The starting design was a 63-residue helical minibinder, set against an SMP-30/Gluconolactonase/LRE-like region from a PVC group bacterium.

Target sequence: MIDLRHPLRRFLGTLTIANALILSSAAIGNANDSPPAQWPDSIVCEGDYQHHLQGVCVDRHAQVYWSFTTQLVKTDSQGRVLKQLAVPNHHGDLCILGDQIYVAVNLGLFNDPAGNADSWVYVYDAKTLDLVSKHEVQEVFHGAGGIGVREGHFFVVGGLPDGVQENYVYEYDASFRFLKKHVIDSKWTHLGIQTATFHDGQWWFGCYGTPKILLTTDADFKLRGRFEFDCSLGVVGVSPREGAASGKILFAKGPRTSDGRHLGSLHAARPDPQVGLVEVDPPTEVEE

Starting binder sequence: VVLQVTEEQIEEMMGMSDDDAEDYLDYIVFNQENALGLDEGDADDLEEQAREFLRRFIEAKRQ

In silico complex, binder last:
């Protein structure tokens, strides 16, 4: 299982000039590594990145892991960069189980009607961001783009060619043996499903589109809702912390800078039966 | 390196919103970067061409 000893961080990390600046300003300036009593209503990832945000996950210590397609970024709960790793294109959405993060990766084509994907799950140590293992998930025919976890099994989602009137979820066990292709009666979504999380007995799937589409299903992928809410750049459920009444849903935003680089932020939301999610205390906009 | 967008891809983009066309173009660019094994400098150049292509595409579509 450890045949590839090519650490992506070593291979690409020396080429990232912005990485050194971000690490020196963020990591040294704040040494508070204790998790907060509860999640803040928003977290802004320090820095800007060459490629857009694909997904976010959080650990039990309130550290945040951001996938920017070619950069894997670890921050504290205040968005300060603790570690950053250059990774191959295309690192998609990610999830955490125990002390490891699992990233949906496609090294081939996305959304091609003939397939021609090269779908993988890469596993990284959450503390060090060292690559631990790689697993083929070639059943994900149009490219692995997102991943969630439930009860120790992994659920990979991905792209679709135009016109497909349903979505697929590919279930793997803890050793990444393929178990089942599940079908969501979603109707059409633009380019498949981008992000996934399981929270409070329900799957939450972020999709592209105009408007962006949020799908919800039960644990067996029976559709519960289709809403206009943008979770396409990240959605993650967080469990209640000690003293908290309930967990929360976090969703990501990723605007571009004027020169085309990408930002990332994570925001709290609560479930709503009419619109899917409602952002909790959205930031006050400066006269835009 | 030169960005490649087929006439079929352009026709598909004509049927999309501007935001959907941008998302679609992003994966076209990814597929070319991956297929060609581009280094960071060549990938940046291709992505700059893609931004300019999208701008011209949106302007042309509004005519």
């Amino acid at each position: 299982m450890i045949d590839l000893r090519h650490p992506l961080r070593r291979f690409l990390g020396t080429l990232t000039i912005a990485n050194a600046l971000i690490l020196s300003s963020a990591a040294i300036g704040n040494a508070n590594d204790s998790p907060p009593a509860q999640w803040p209503d928003s977290i802004v990832c320090e820095g800007d990145y060459q490629h857009h945000l694909q997904g976010v996950c959080v650990d039990r210590h309130a550290q945040v892991y951001w996938s920017f397609t070619t950069q894997l970024v670890k921050t504290d709960s205040q968005g300060r960069v603790l570690k950053q790793l250059a990774v191959p294109n295309h690192h998609g959405d990610l999830c955490i189980l125990g002390d490891q993060i699992y990233v949906a990766v496609n090294l081939g084509l996305f959304n091609d009607p003939a397939g021609n994907a090269d779908s993988w799950v890469y596993v990284y140590d959450a503390k060090t961001l060292d690559l631990v293992s790689k697993h083929e998930v070639q059943e994900v025919f149009h490219g692995a783009g997102g991943i969630g976890v439930r009860e120790g099994h992994f659920f990979v989602v991905g792209g679709l060619p135009d016109g497909v009137q349903e979505n697929y979820v590919y279930e793997y066990d803890a050793s990444f043996r393929f178990l089942k292709k599940h079908v969501i009666d979603s109707k059409w979504t633009h380019l498949g499903i981008q992000t996934a999380t399981f929270h409070d007995g329900q799957w939450w799937f972020g999709c592209y589109g105009t408007p962006k589409i949020l799908l919800t299903t039960d644990a067996d992928f029976k559709l519960r809702g289709r809403f206009e809410f943008d979770c396409s750049l990240g959605v993650v459920g967080v469990s209640p912390r000690e003293g908290a009444a309930s967990g929360k849903i976090l969703f990501a935003k990723g605007p571009r800078t004027s020169d085309g680089r990408h930002l990332g932020s994570l925001h709290a939301a609560r479930p709503d039966p009419q619109v899917g999610l409602v952002e909790v205390d959205p930031p006050t906009e400066v006269e835009e | 390196v030169v960005l490649q967008v087929t006439e079929e891809q352009i026709e598909e983009m004509m049927g999309m919103s501007d935001d959907d066309a941008e998302d679609y173009l992003d994966y076209i660019v990814f597929n070319q970067e991956n297929a060609l094994g581009l280094d960071e400098g060549d990938a940046d150049d291709l992505e700059e061409q893609a931004r300019e292509f999208l701008r011209r595409f949106i302007e042309a579509k509004r005519q």

Every structure and binding effect described here was computed, not measured.

The binder's second helix lay across a target surface made mostly of loops. Around one end, binder Met16, Ser17 and Asp20 met the target's His190 and Thr210. Acidic side chains along the helix paired with target Lys212 and Arg256, while binder Tyr27, Phe30 and Asn31 gathered around target Phe110. From the third helix, Asp44 and Glu47 hydrogen-bonded to the target loop carrying Gln50 and His51.

## Variant 1: Phe30Met

Binder Phe30, in the second helix, rested against target Asn89, His90 and Phe110. Replacing it with methionine decreased predicted affinity. The variant could not be placed reliably on the target, so its contacts are unknown. With the rest of the helix unchanged, a flexible chain may have filled this site less well than the ring.

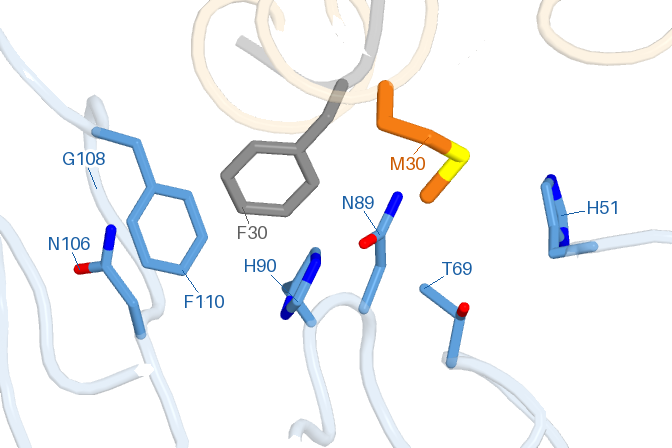
Phe30Met near target Asn89, His90 and Phe110, with the old side chain in gray, the new one in orange and target residues in blue. Dashes in these pictures mark polar contacts in a single prediction; the description keeps to bonds found in a majority of the models.

## Variant 2: Asp20Glu

This mutation lengthened binder Asp20, which touched target Gly209, hydrogen-bonded to Thr210 and made a backbone hydrogen bond with His190. Predicted affinity was lower than for the starting design, and no dependable binding mode emerged. Since the charge was unchanged, the extra length probably suited these loops poorly.

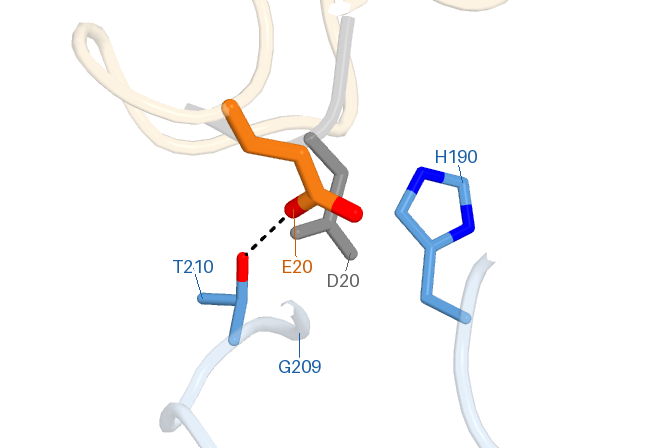
Asp20Glu beside target His190, Gly209 and Thr210.

## Variant 3: Asn31Trp

Binder Asn31 lay against target Leu109 and hydrogen-bonded to the backbone of Phe110. Tryptophan here was predicted to diminish binding. The resulting complex was uncertain, but a bulky indole would plausibly struggle to replace a small amide so close to the target's main chain.

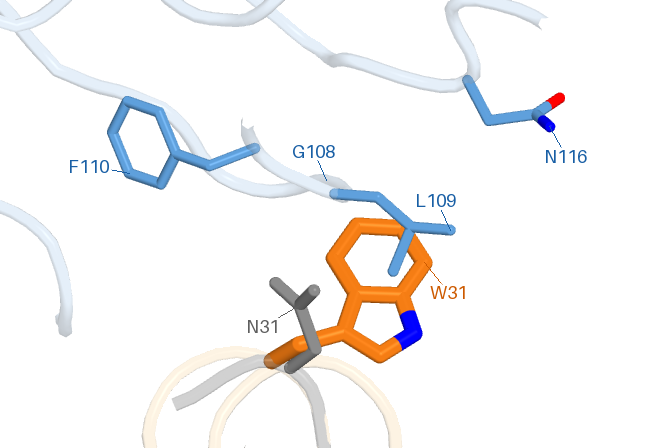
Asn31Trp overlaid on the earlier design's pose, near target Gly108, Leu109 and Phe110.

## Variant 4: Asp20His, Tyr24Leu, Asp26Leu and Glu40His

Four binder residues changed together. Asp20 had engaged target His190 and Thr210, and Asp26 had formed a salt bridge with Arg256. Tyr24 and the third helix's Glu40 only grazed target Leu191 and Gln50, respectively.

Predicted affinity decreased, leaving the starting design as the best design so far. There was no trustworthy pose to inspect. Removing acids near the target's basic residues may have hurt, but no single mutation can be blamed.

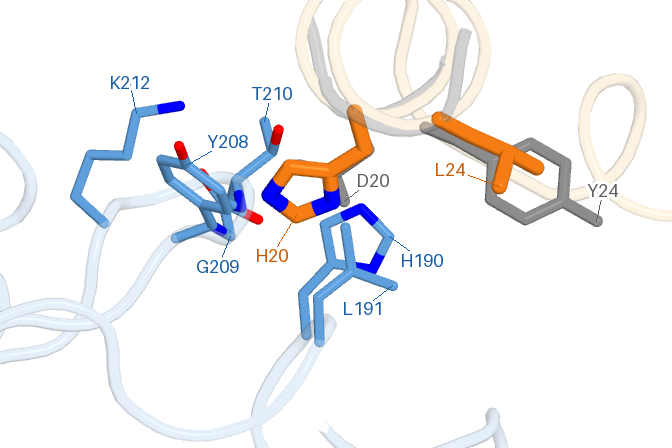
Asp20His and Tyr24Leu overlaid on the earlier design's pose, near target His190, Leu191, Thr210 and Lys212.

## Variant 5: Tyr27Leu and Phe30Met

Here Phe30Met was paired with leucine one helical turn away. Both original rings touched target Phe110, with binder Tyr27 also reaching Leu191 and binder Phe30 reaching Asn89 and His90. Predicted affinity increased, and both mutations were carried forward.

Leu27 and Met30 both contacted target Phe110, and Met30 retained His90. The binder shifted, losing Ser17's hold on target Thr210 but gaining salt bridges from Asp19 and Asp23 to target Arg256 and from Asp20 to target Lys212. Phe30Met alone had been unfavorable, so the smaller residue at 27 may have let the helix settle where methionine fitted.

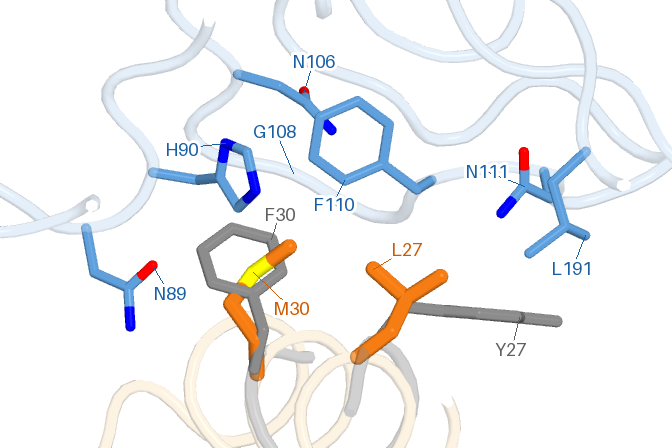
Tyr27Leu and Phe30Met with target His90, Phe110 and Leu191.

## Variant 6: Asp19Pro

Early in the second helix, binder Asp19 now formed a salt bridge with target Arg256. With proline in its place, predicted affinity was lower than for the best design so far, and the binder's position was unresolved. Proline lacks both the charge and a backbone amide hydrogen, so it may have disturbed the helix as well as the pairing.

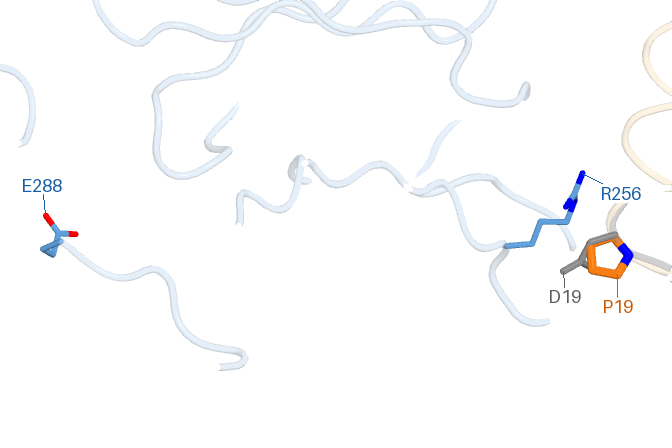
Asp19Pro with target Arg256 and Glu288.

## Variant 7: Glu22Arg and Asn31Asp

One mutation reversed the charge of binder Glu22, a salt-bridge partner of target Arg256. The other put an acid in place of Asn31, which bonded to the target's Phe110 backbone. Predicted affinity decreased sharply.

No convincing complex was obtained, and either change could be responsible. Arginine might repel Arg256, while aspartate's side chain cannot donate a hydrogen bond as asparagine's can.

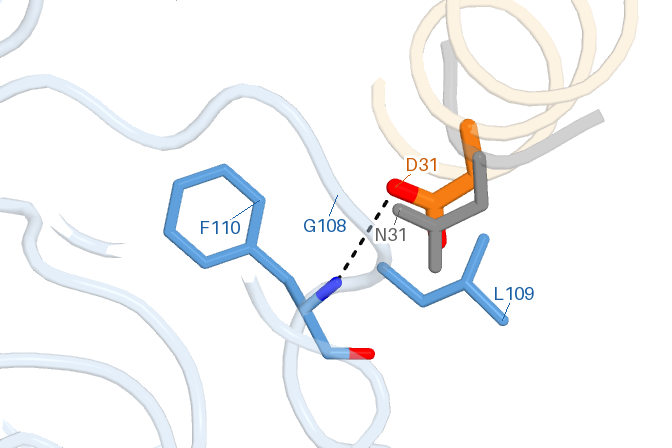
Asn31Asp beside target Gly108, Leu109 and Phe110.

## Variant 8: Glu22Leu and Met30Gln

Binder Glu22, beside target Arg256, became leucine, and Met30, against target His90 and Phe110, became glutamine. The pair was predicted to diminish binding greatly, and the pose was left in doubt. A polar amide may be a poor partner for those rings, or a bulky hydrophobe may be awkward beside Arg256. The two effects were not separated.

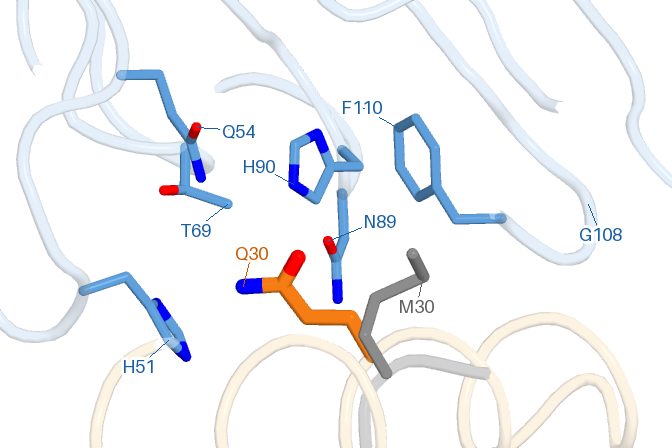
Met30Gln among target residues including Asn89, His90 and Phe110.

## Variant 9: Asp26Glu

In the best design so far, binder Asp26 only brushed target His52 and His262. Extending it to glutamate was predicted to boost binding, and the mutation was kept.

Glu26 lay against target His51 and hydrogen-bonded to His262 and to both the side chain and backbone of His52. Binder Met30 also picked up target Asn89. One extra methylene apparently brought the carboxylate within reach of partners that aspartate could scarcely touch.

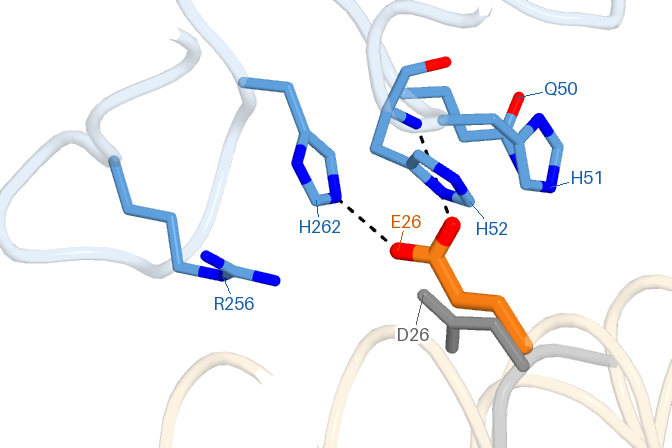
Asp26Glu with target His51, His52, Arg256 and His262.

## Variant 10: Gly15Arg, Met16Gln, Glu33Gln and Ile58Leu

These mutations fell at or beyond the interface's edge. Binder Gly15, ending the first helix, skimmed target Thr210, as did the loop residue Met16, which also brushed His190. Binder Glu33 grazed target Asn89, and Ile58 in the third helix had no lasting target contact. Predicted affinity was higher, and all four were retained.

The new side chains gained no contacts that would explain this. Elsewhere, binder Glu12 came to rest on target His190 and no longer sat close to the like-charged Asp162. That may have helped, though it cannot be traced to one mutation.

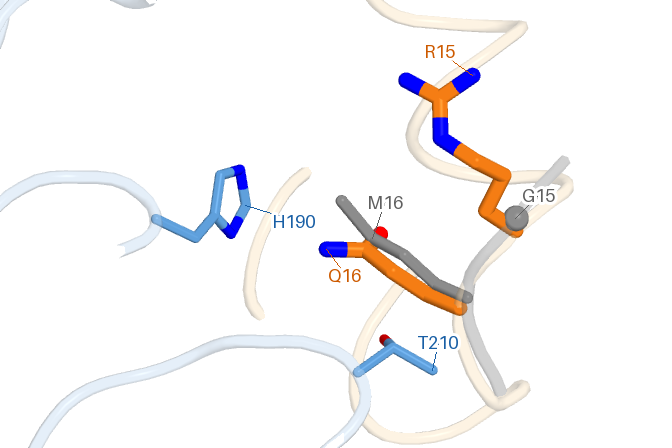
Gly15Arg and Met16Gln near target His190 and Thr210.

## Variant 11: Glu22Ala

Binder Glu22 still leaned on target Arg256 and formed a salt bridge with it. Trimming it to alanine increased predicted affinity, giving a new best design so far.

Ala22 stayed against Arg256 and made a backbone hydrogen bond with it. As the binder shifted, Met30 gained a backbone hydrogen bond with target Asn89 and Glu47 settled against target His51. Binder Asp19 loosened from Arg256, and Glu26 lost one bond to target His52. The salt bridge was evidently dispensable, and a small residue may have allowed a fit that arginine or leucine would not.

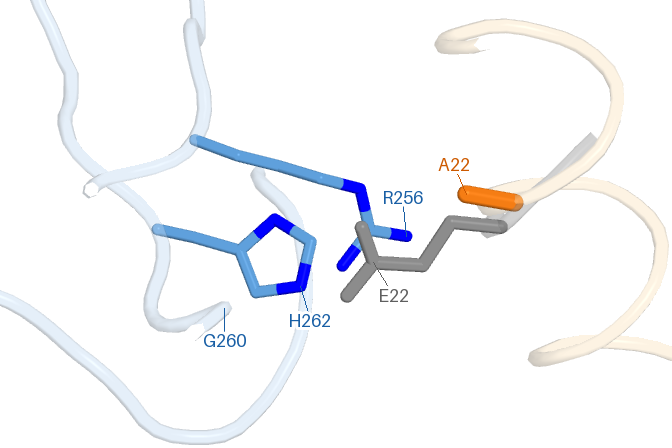
Glu22Ala beside target Arg256, Gly260 and His262.

## Variant 12: Asp20Glu

Asp20Glu was tried in a different setting, with binder Asp20 now forming a salt bridge with target Lys212. Predicted affinity decreased, so aspartate stayed. Glu20 preserved the bridge, lay against Lys212 and added a hydrogen bond to target Thr210. These contacts do not explain the decrease, but both settings favored the shorter acid.

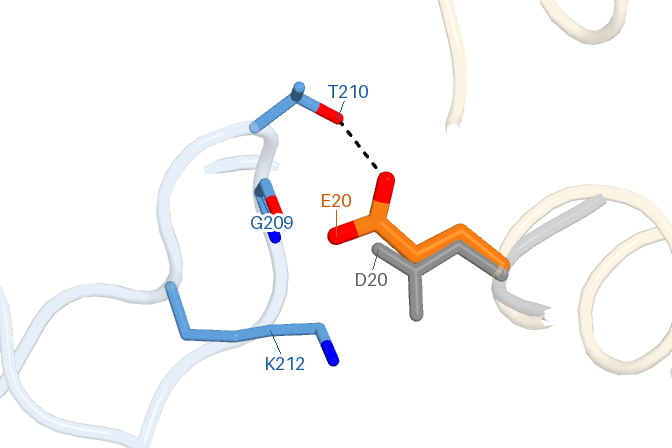
Asp20Glu with target Gly209, Thr210 and Lys212.

## Variant 13: Arg15Glu, Asp19Ser, Tyr24Met and Glu26Asp

Of the four binder residues mutated, Arg15 and Asp19 lightly touched target Thr210 and Arg256, respectively. Tyr24 rested on target Leu191, and Glu26 engaged His51, His52 and His262. Predicted affinity was much lower, and the set was discarded.

In the shifted complex, Met24 had no stable target contact, and Asp26 traded the histidines for a salt bridge with Arg256. Glu15 lacked a steady partner, while Ser19 remained marginal. Losing the histidine bonds is a likely contributor, given variant 9, but the other mutations may share the cost.

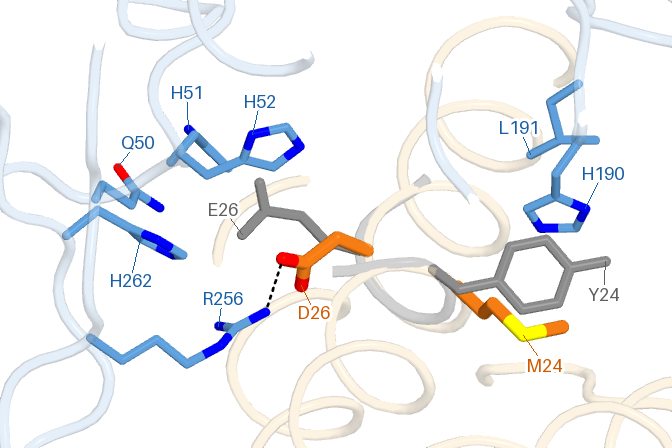
Glu26Asp and Tyr24Met with target His51, His52, Leu191, Arg256 and His262.

## Variant 14: Asp23Ile and Arg55Glu

Binder Asp23, which touched target His52 and formed a salt bridge with Arg256, became isoleucine. Arg55, in the third helix and without a regular target partner, became glutamate. Together they were predicted to boost binding, and both were kept.

Ile23 nestled against target His52 and Tyr208. The binder moved again, restoring Asp19's salt bridge to Arg256 and Glu26's bond to the His52 side chain, while Ala22 lost its backbone bond. A hydrophobic residue plausibly suited the two rings, although a contribution from the charge reversal at 55 cannot be excluded.

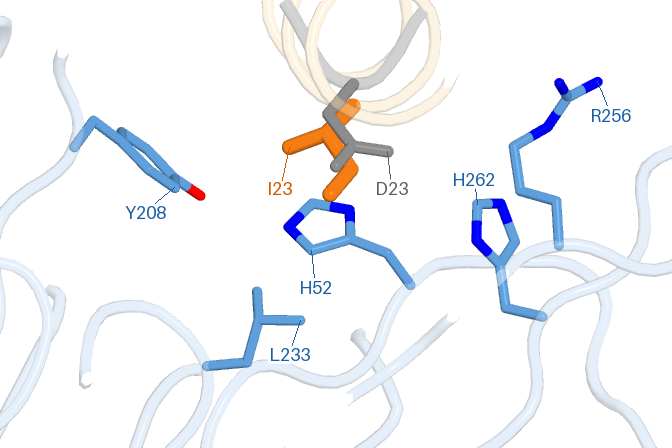
Asp23Ile with target His52, Tyr208, Leu233 and Arg256.

## The final design and what the target wants

Variant 14 was the best design overall, with much higher predicted affinity than the start and a confidently modelled interface. It carried Gly15Arg, Met16Gln, Glu22Ala, Asp23Ile, Asp26Glu, Tyr27Leu, Phe30Met, Glu33Gln, Arg55Glu and Ile58Leu.

Final binder sequence: VVLQVTEEQIEEMMRQSDDDAAIYLELIVMNQQNALGLDEGDADDLEEQAREFLERFLEAKRQ

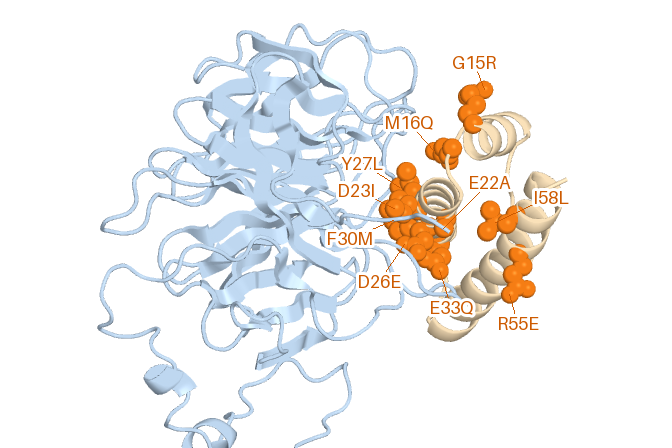
The final complex, with the target in pale blue, the binder in pale orange and side chains that differ from the start as orange spheres.

The predictions favor an interface carried by the binder's second helix, with a hydrophobic face: Ile23 on target His52 and Tyr208, Tyr24 on target Leu191, and Leu27 with Met30 around target Phe110. Methionine at 30 was favored only alongside Leu27.

Around that face, they favor polar residues of a particular length. Binder Glu26 reaches target His52 and His262, while the shorter Asp19 and Asp20 pair with target Arg256 and Lys212. Binder Asn31 and Asn34 bond to the backbone of the target loop from Leu107 to Phe110. At 22, a small alanine is preferred even over a salt bridge.

The predictions argue against proline at 19, glutamate at 20, aspartate at 26 and tryptophan at 31. Large residues at 22, glutamine at 30 and aspartate at 31 also look risky, though they were tested only in combinations.